Side-chain swaps in a minibinder against ribosomal protein L18

The target was 50S ribosomal protein L18 from Candidatus Roizmanbacteria: MRKSIARKIKAKRRVSPNVIGTEKRPRINVFRSNLYLFVQAINDDKKQTLVAYSTRHVQKEKEYKKITKTKQAFVLGERLAEKLLNLKINEAVFDRSCYIYKGRVKAVAEGLRLAKIKI

The starting binder had 67 residues: GPELEEAKAELAAMLRGGIYTQQEFREIAARIRRAGASPELERAIERMENSPVTPRMFDELLDALEQ

Backbone model:
């Protein structure tokens, strides 16, 4: 189990090339749990998170409960983009290394694009 | 003192709002440090200044702010 599981995870990352975030074009990293999304815009040169978003507490808000988790992920992407634009950042590279690009992960990227972040 | 508790409450509210920038975080963290953060709170803040942030680090800081 040990090596075969690790190889499957590694193979998914190798299908997508490794991405490096910079201050002007940060890496958008998404962690998805069963319950929450955690999204960050990372400057890898300085190992600094420029913007972070957690859905843990906002998922309980009345407005968020009325929409699907995919739509919540889309709104998250839009809000992340607003923060990036306020920092004068209009480009990013989307890091898909840990997840298949669909569903909530794809919705985050779509929200960023609609809000004018070039991915 | 009241300045420390105000700054702690502001940081907790920002984190509970779900999104923040590193600049916004550091500005409030500086106020907490000037007001005299406990060693536990200071270490929780330091962990959040490193990338990437994890759900555990987020929760640990919130717990420390609300003590």

The site lay on the target's strands, from Phe38 to Ser54, bordered by loop residues Tyr36, Arg56 and His57 and by helical Lys83. The binder's short strand, residues 19 to 21, paired with the target backbone at Ala52, while a loop and the fourth helix reached Lys47, Phe38 and Arg56. All structures and outcomes here were a model's predictions, not laboratory measurements.

The first design, p.Gly17Gln + p.Phe58Gln, was about as likely to bind as the start, by the model. Position 17, in the first helix, only grazed target Val58 either way. In the fourth helix, Gln58 gave up the ring's packing against target Ser54, and binder Leu62 lost target His57, at no evident net cost. Neither swap was kept.

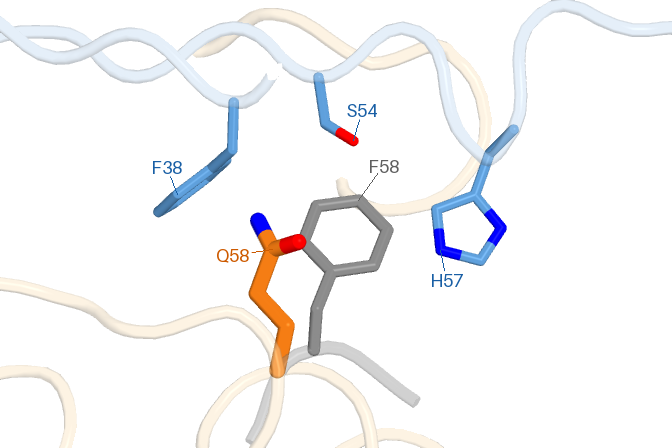
The p.Phe58Gln swap near target Phe38, Ser54 and His57, with the old side chain gray, the new one orange and target residues blue. These views use one predicted model apiece and draw its polar contacts as dashes; the text follows the consensus of the predictions, so the two can differ.

With p.Gln22Glu + p.Pro55Tyr, the model judged binding less likely. Gln22, in the second helix, had rested on target Gln48 and Leu50, and Pro55, in the fourth, on target Phe38. The variant could not be placed reliably, so either the new charge or the bulky ring might have been responsible.

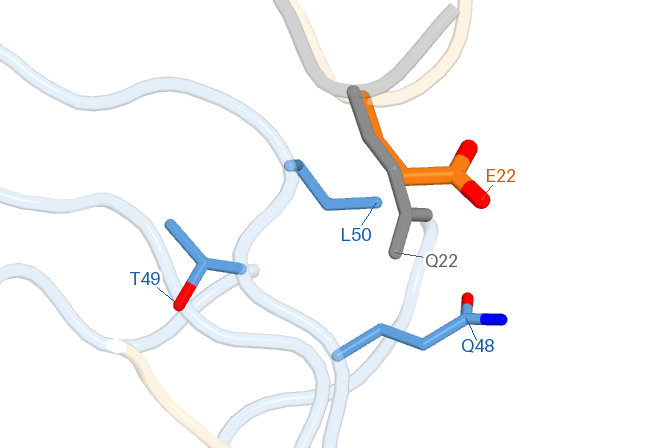
The p.Gln22Glu swap with target Gln48, Thr49 and Leu50.

The strand swaps p.Ile19Glu + p.Tyr20Phe made binding far more likely, by the model. Ile19 had lain against target Val51, Tyr53, Arg79 and Lys83. Glu19 kept Tyr53 and formed a salt bridge with Lys83, which lost its bridge to binder Glu24. Phe20 retained the backbone hydrogen bond to target Ala52 and added packing on Thr49. An acid plausibly suited this basic patch better than a hydrocarbon, although the credit could not be divided between the swaps. This became the best design so far.

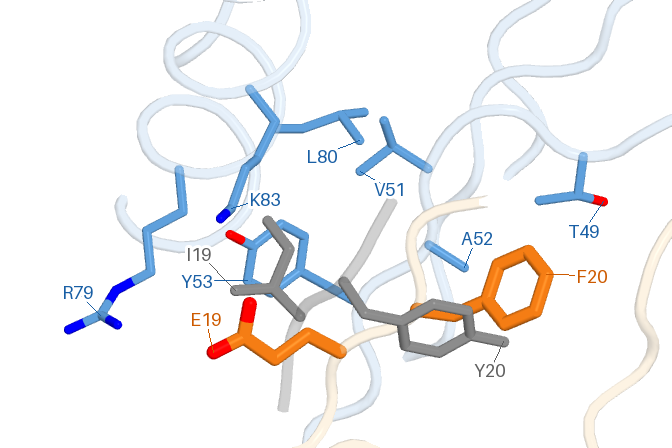
The p.Ile19Glu + p.Tyr20Phe swaps with target Thr49, Ala52, Tyr53, Arg79 and Lys83.

Adding p.Gln22Leu + p.Glu46Ala raised the predicted likelihood of binding again. Leu22 sacrificed a hydrogen bond to the backbone of target Thr49 but kept the packing on Gln48 and Leu50, where a nonpolar side chain may have fitted better. Position 46, in the third helix, had no lasting target contact before or after. Both swaps were carried forward.

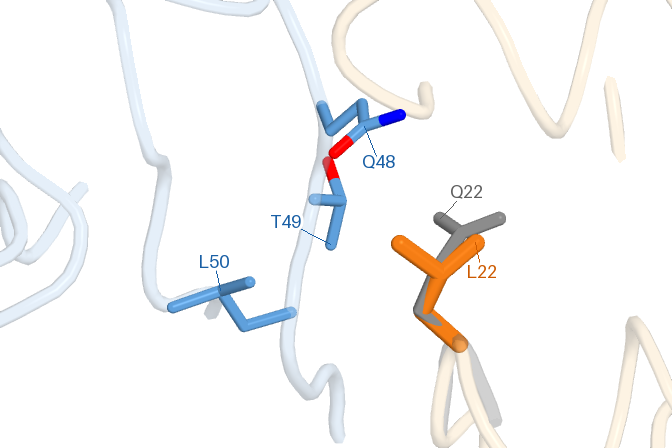
The p.Gln22Leu swap with target Gln48, Thr49 and Leu50.

The single swap p.Phe20Leu left the binder far less likely to bind, by the model. The backbone bond to target Ala52 survived, but side-chain packing on Thr49 and Ala52 disappeared, and new contacts at binder positions 19 and 21 did not compensate. Leucine apparently could not cover the strand as the flat ring had.

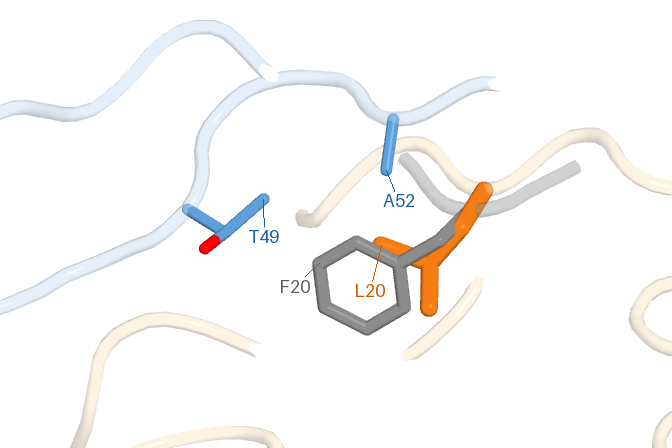
The p.Phe20Leu swap with target Thr49 and Ala52.

For p.Val53Lys + p.Phe58Trp, predicted binding was less likely than for the best design so far. In the binder's loop, Lys53 still lay on target Phe38 and Thr49 but lost the backbone hydrogen bond to Thr49, and neighboring Pro52 came away from target Lys47. Trp58 reached beyond target Phe38 to Ser54 and His57, yet its wider coverage may have been outweighed by the loosened loop.

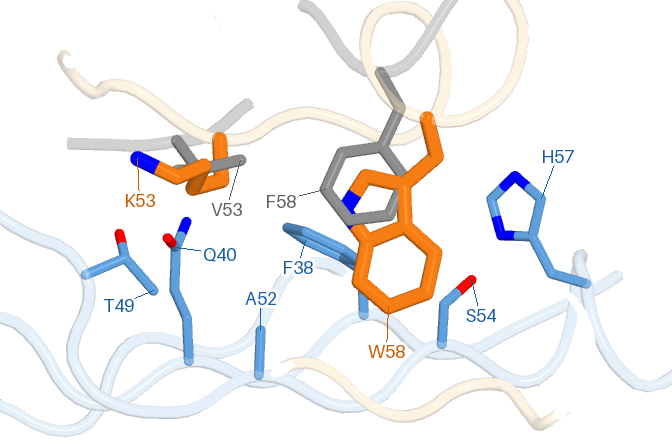
The p.Val53Lys + p.Phe58Trp swaps with target Phe38, Gln40, Thr49, Ser54 and His57.

The design with p.Arg16Gln + p.Glu49Gln was also less likely to bind, by the model. Position 16, in the first helix, brushed target His57, and position 49, in the third, brushed target Gln48, both before and after. Each swap removed a charge, but such faint contacts did not explain the decline.

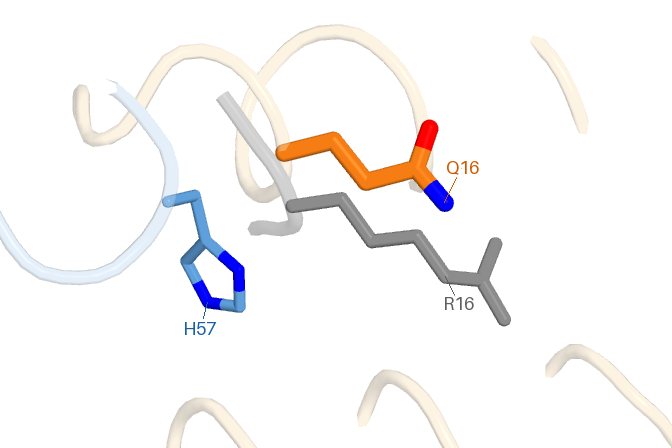
The p.Arg16Gln swap with target His57.

Binding became far less likely in the model with p.Leu22Gln + p.Val53Pro, and no dependable pose emerged. Gln22 had been compatible with a pose earlier, so suspicion fell on Pro53. Proline lacks an amide hydrogen and restricts the chain, which could have disrupted the backbone bonds from Val53 to target Gln40 and Thr49.

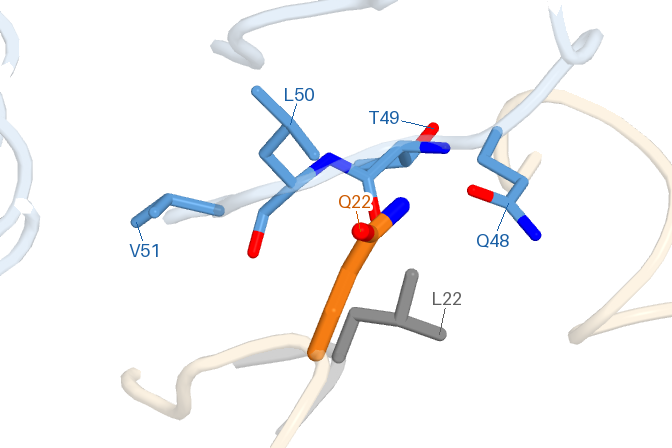
The p.Leu22Gln swap, laid onto the earlier design's pose, with target Gln48, Thr49, Leu50 and Val51.

The pair p.Gly17Gln + p.Leu22Gln lowered the modelled likelihood of binding. Gln17 only skimmed target Ser54 and Val58, while Gln22 recovered its hydrogen bond to the backbone of target Thr49. The result fitted a preference for leucine beside target Leu50, even at the price of that bond, although position 22 was never changed alone.

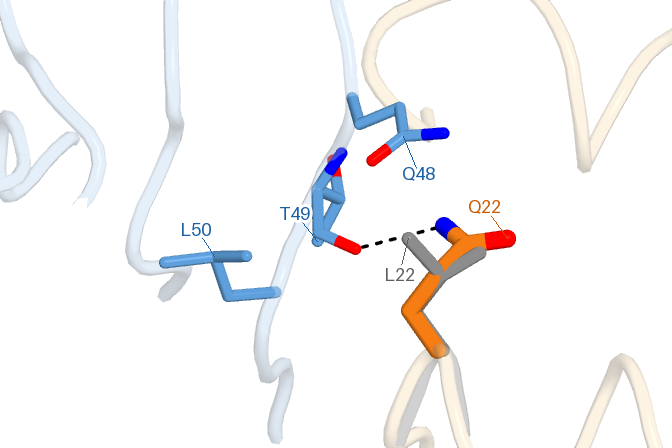
The p.Leu22Gln swap with target Gln48, Thr49 and Leu50.

After p.Ser51Arg, the predicted chance of binding was essentially unchanged. This loop residue held target Lys47 through a bond between the two backbones, which arginine made equally well. Ser51 stayed.

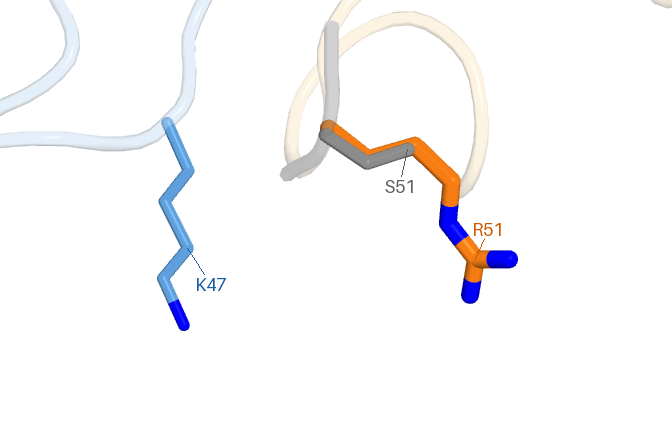
The p.Ser51Arg swap with target Lys47.

With p.Arg16Gly, the binder was less likely to bind, by the model. Arg16 had scarcely touched target His57, and Gly16 remained at the fringe of His57 and Val58. Glycine may have weakened the first helix, but glutamine had also accompanied a decline, so arginine possibly contributed something the contacts did not reveal.

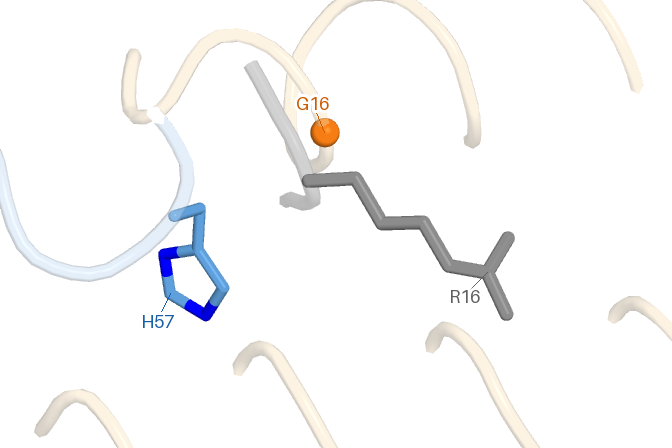
The p.Arg16Gly swap with target His57.

The model rated p.Glu19Ala + p.Pro55Arg far less likely to bind. Ala19 touched target Tyr53 and Lys83 but offered no charge, and Arg55 left target Tyr36 and Phe38 for Phe31. The whole binder shifted, with Phe20 losing target Thr49 and Leu22 losing its packing on target Leu50.

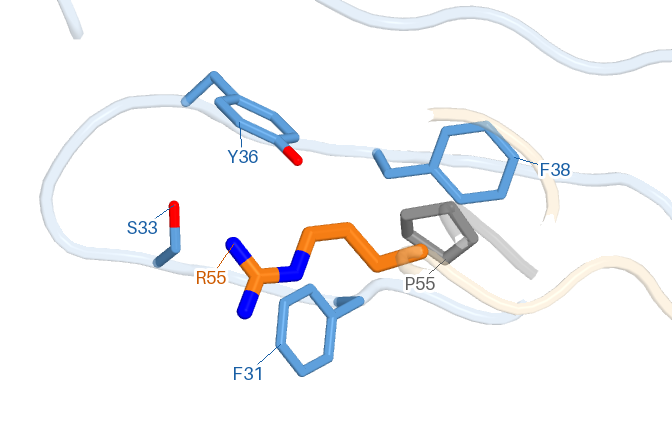
The p.Pro55Arg swap with target Phe31, Ser33, Tyr36 and Phe38.

The combination p.Glu19Asn + p.Glu49Lys likewise made binding far less likely, by the model. Asn19 kept target Tyr53 and hydrogen-bonded to Lys83, while Lys49 lost the faint contact with target Gln48. Removing two acids and adding a base probably suited this lysine- and arginine-rich target poorly, even though Glu19's salt bridge had not been steady in the best design so far.

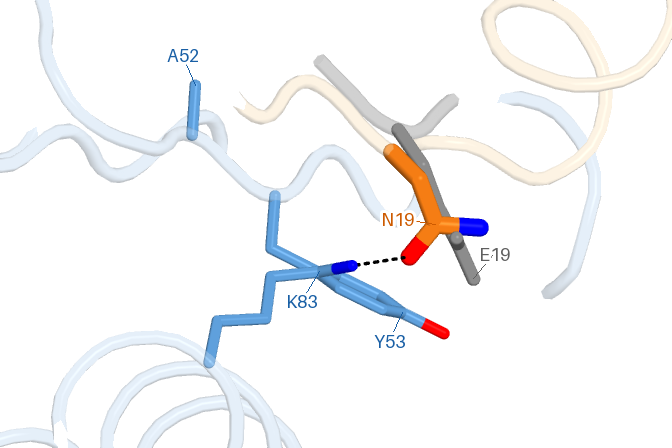
The p.Glu19Asn swap with target Ala52, Tyr53 and Lys83.

On its own, p.Pro55Arg sharply reduced the predicted likelihood of binding. Pro55 had nestled against the rings of target Tyr36 and Phe38, whereas the variant had no trustworthy pose. A long, charged side chain seemed a poor substitute for proline's compact ring, and could by itself have accounted for the earlier decline with Ala19.

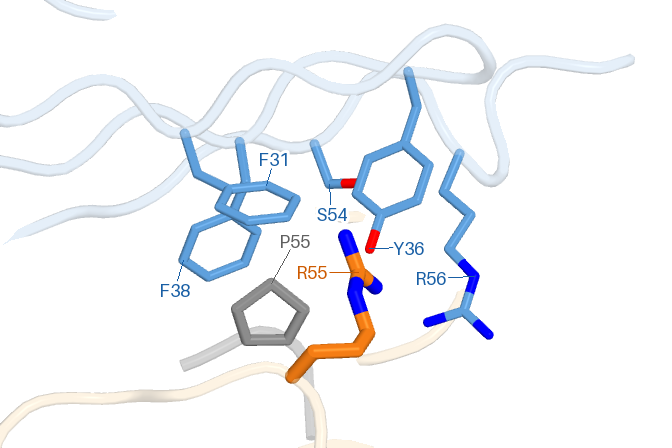
The p.Pro55Arg swap, laid onto the earlier design's pose, with target Phe31, Tyr36, Phe38, Ser54 and Arg56.

The first-helix swap p.Leu15Lys was far less likely to bind, by the model. Leu15 had only grazed target His57, and Lys15 made no stable target contact. The losses lay elsewhere: binder Val53 and Phe58 left target Phe38, and Pro55 left target Tyr36. Leu15 therefore probably supported the binder's own fold, holding these residues in position.

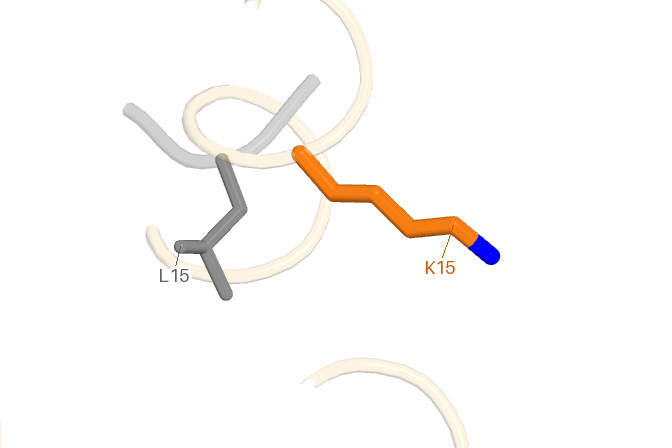
The p.Leu15Lys swap, with no target residue close enough to be drawn.

With p.Thr21Val, the binder became more likely to bind, by the model. In the strand, Thr21 had made only glancing contact with target Leu50 and Val51. Val21 packed against target Lys83, although binder Phe20 lost its packing on Ala52. Exchanging a hydroxyl for a methyl preserved the branched shape that strands favor and presumably suited the hydrocarbon stem of the lysine. This became the best design so far.

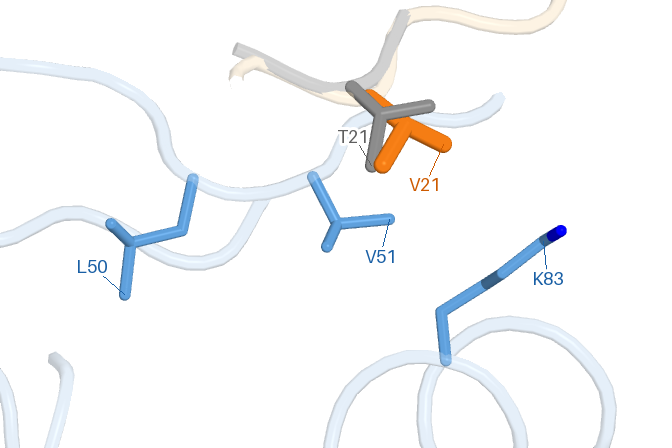
The p.Thr21Val swap with target Leu50, Val51 and Lys83.

Next, p.Leu22Thr + p.Pro55Met made predicted binding far less likely. The shorter Thr22 kept target Leu50 but lost Gln48. Met55 extended beyond target Tyr36 and Phe38 to Ser54 and Arg56, while binder Phe58 and Asp59 both lost target His57. Methionine may have unseated the fourth helix, though either swap could have contributed.

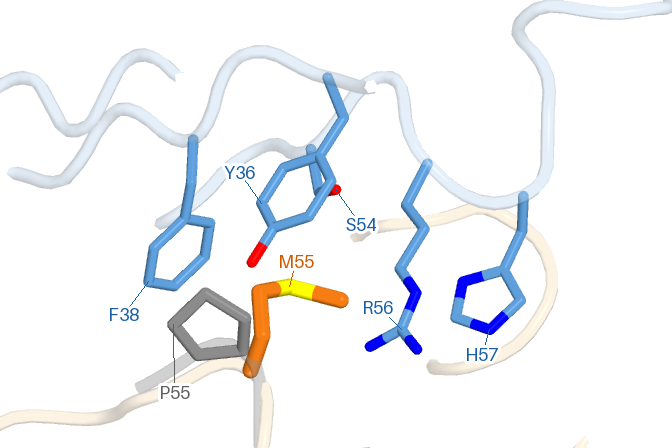
The p.Pro55Met swap with target Tyr36, Phe38, Ser54, Arg56 and His57.

The design with p.Arg26Gln + p.Ser51Thr was about as likely to bind as the best design so far, by the model. Position 26, in the second helix, remained at the edge of target Gln48, and Thr51 preserved the backbone bond to target Lys47. Neither swap was kept.

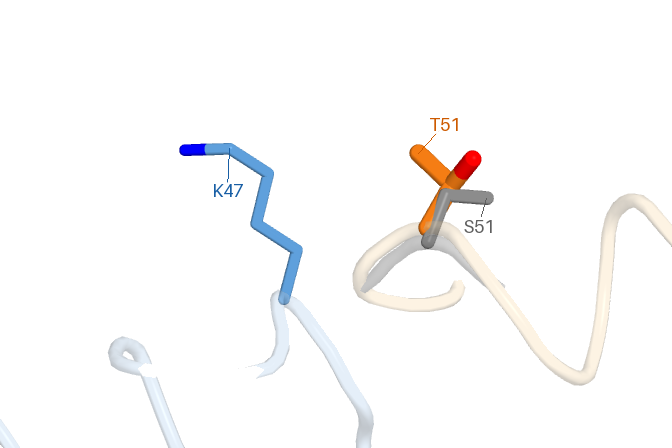
The p.Ser51Thr swap with target Lys47.

The best design overall carried p.Ile19Glu + p.Tyr20Phe + p.Thr21Val + p.Gln22Leu + p.Glu46Ala. It had a confidently predicted interface and was far more likely to bind than the start, by the model: GPELEEAKAELAAMLRGGEFVLQEFREIAARIRRAGASPELERAIARMENSPVTPRMFDELLDALEQ

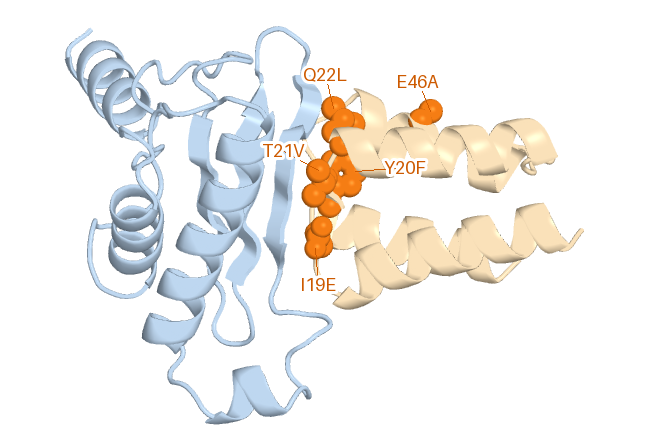
The final complex, with the target pale blue, the binder pale orange and side chains that differ from the start as orange spheres.

The predictions favored a binder that paired its backbone with target Leu50, Ala52 and Ser54 and placed matching side chains along that edge. These were an aromatic ring at binder position 20 over target Thr49, valine at 21 against target Lys83 and, less certainly, leucine at 22 beside target Leu50 and an acid at 19 near Lys83. At the other patch, they favored compact, nonpolar Val53 and Pro55 against target Phe38, with Pro55 also on Tyr36. Binder Glu24 and Asp59 supplied salt bridges to target Lys83 and Arg56, but were never varied. Position 51 tolerated different side chains, apparently because it worked through its backbone.

The predictions disfavored leucine at binder position 20, lysine in place of the supporting Leu15, glycine in place of Arg16, and arginine at 55. On the weaker evidence of paired swaps, they also argued against other large residues at 55, proline or lysine at 53, and removing the acids at 19 and 49.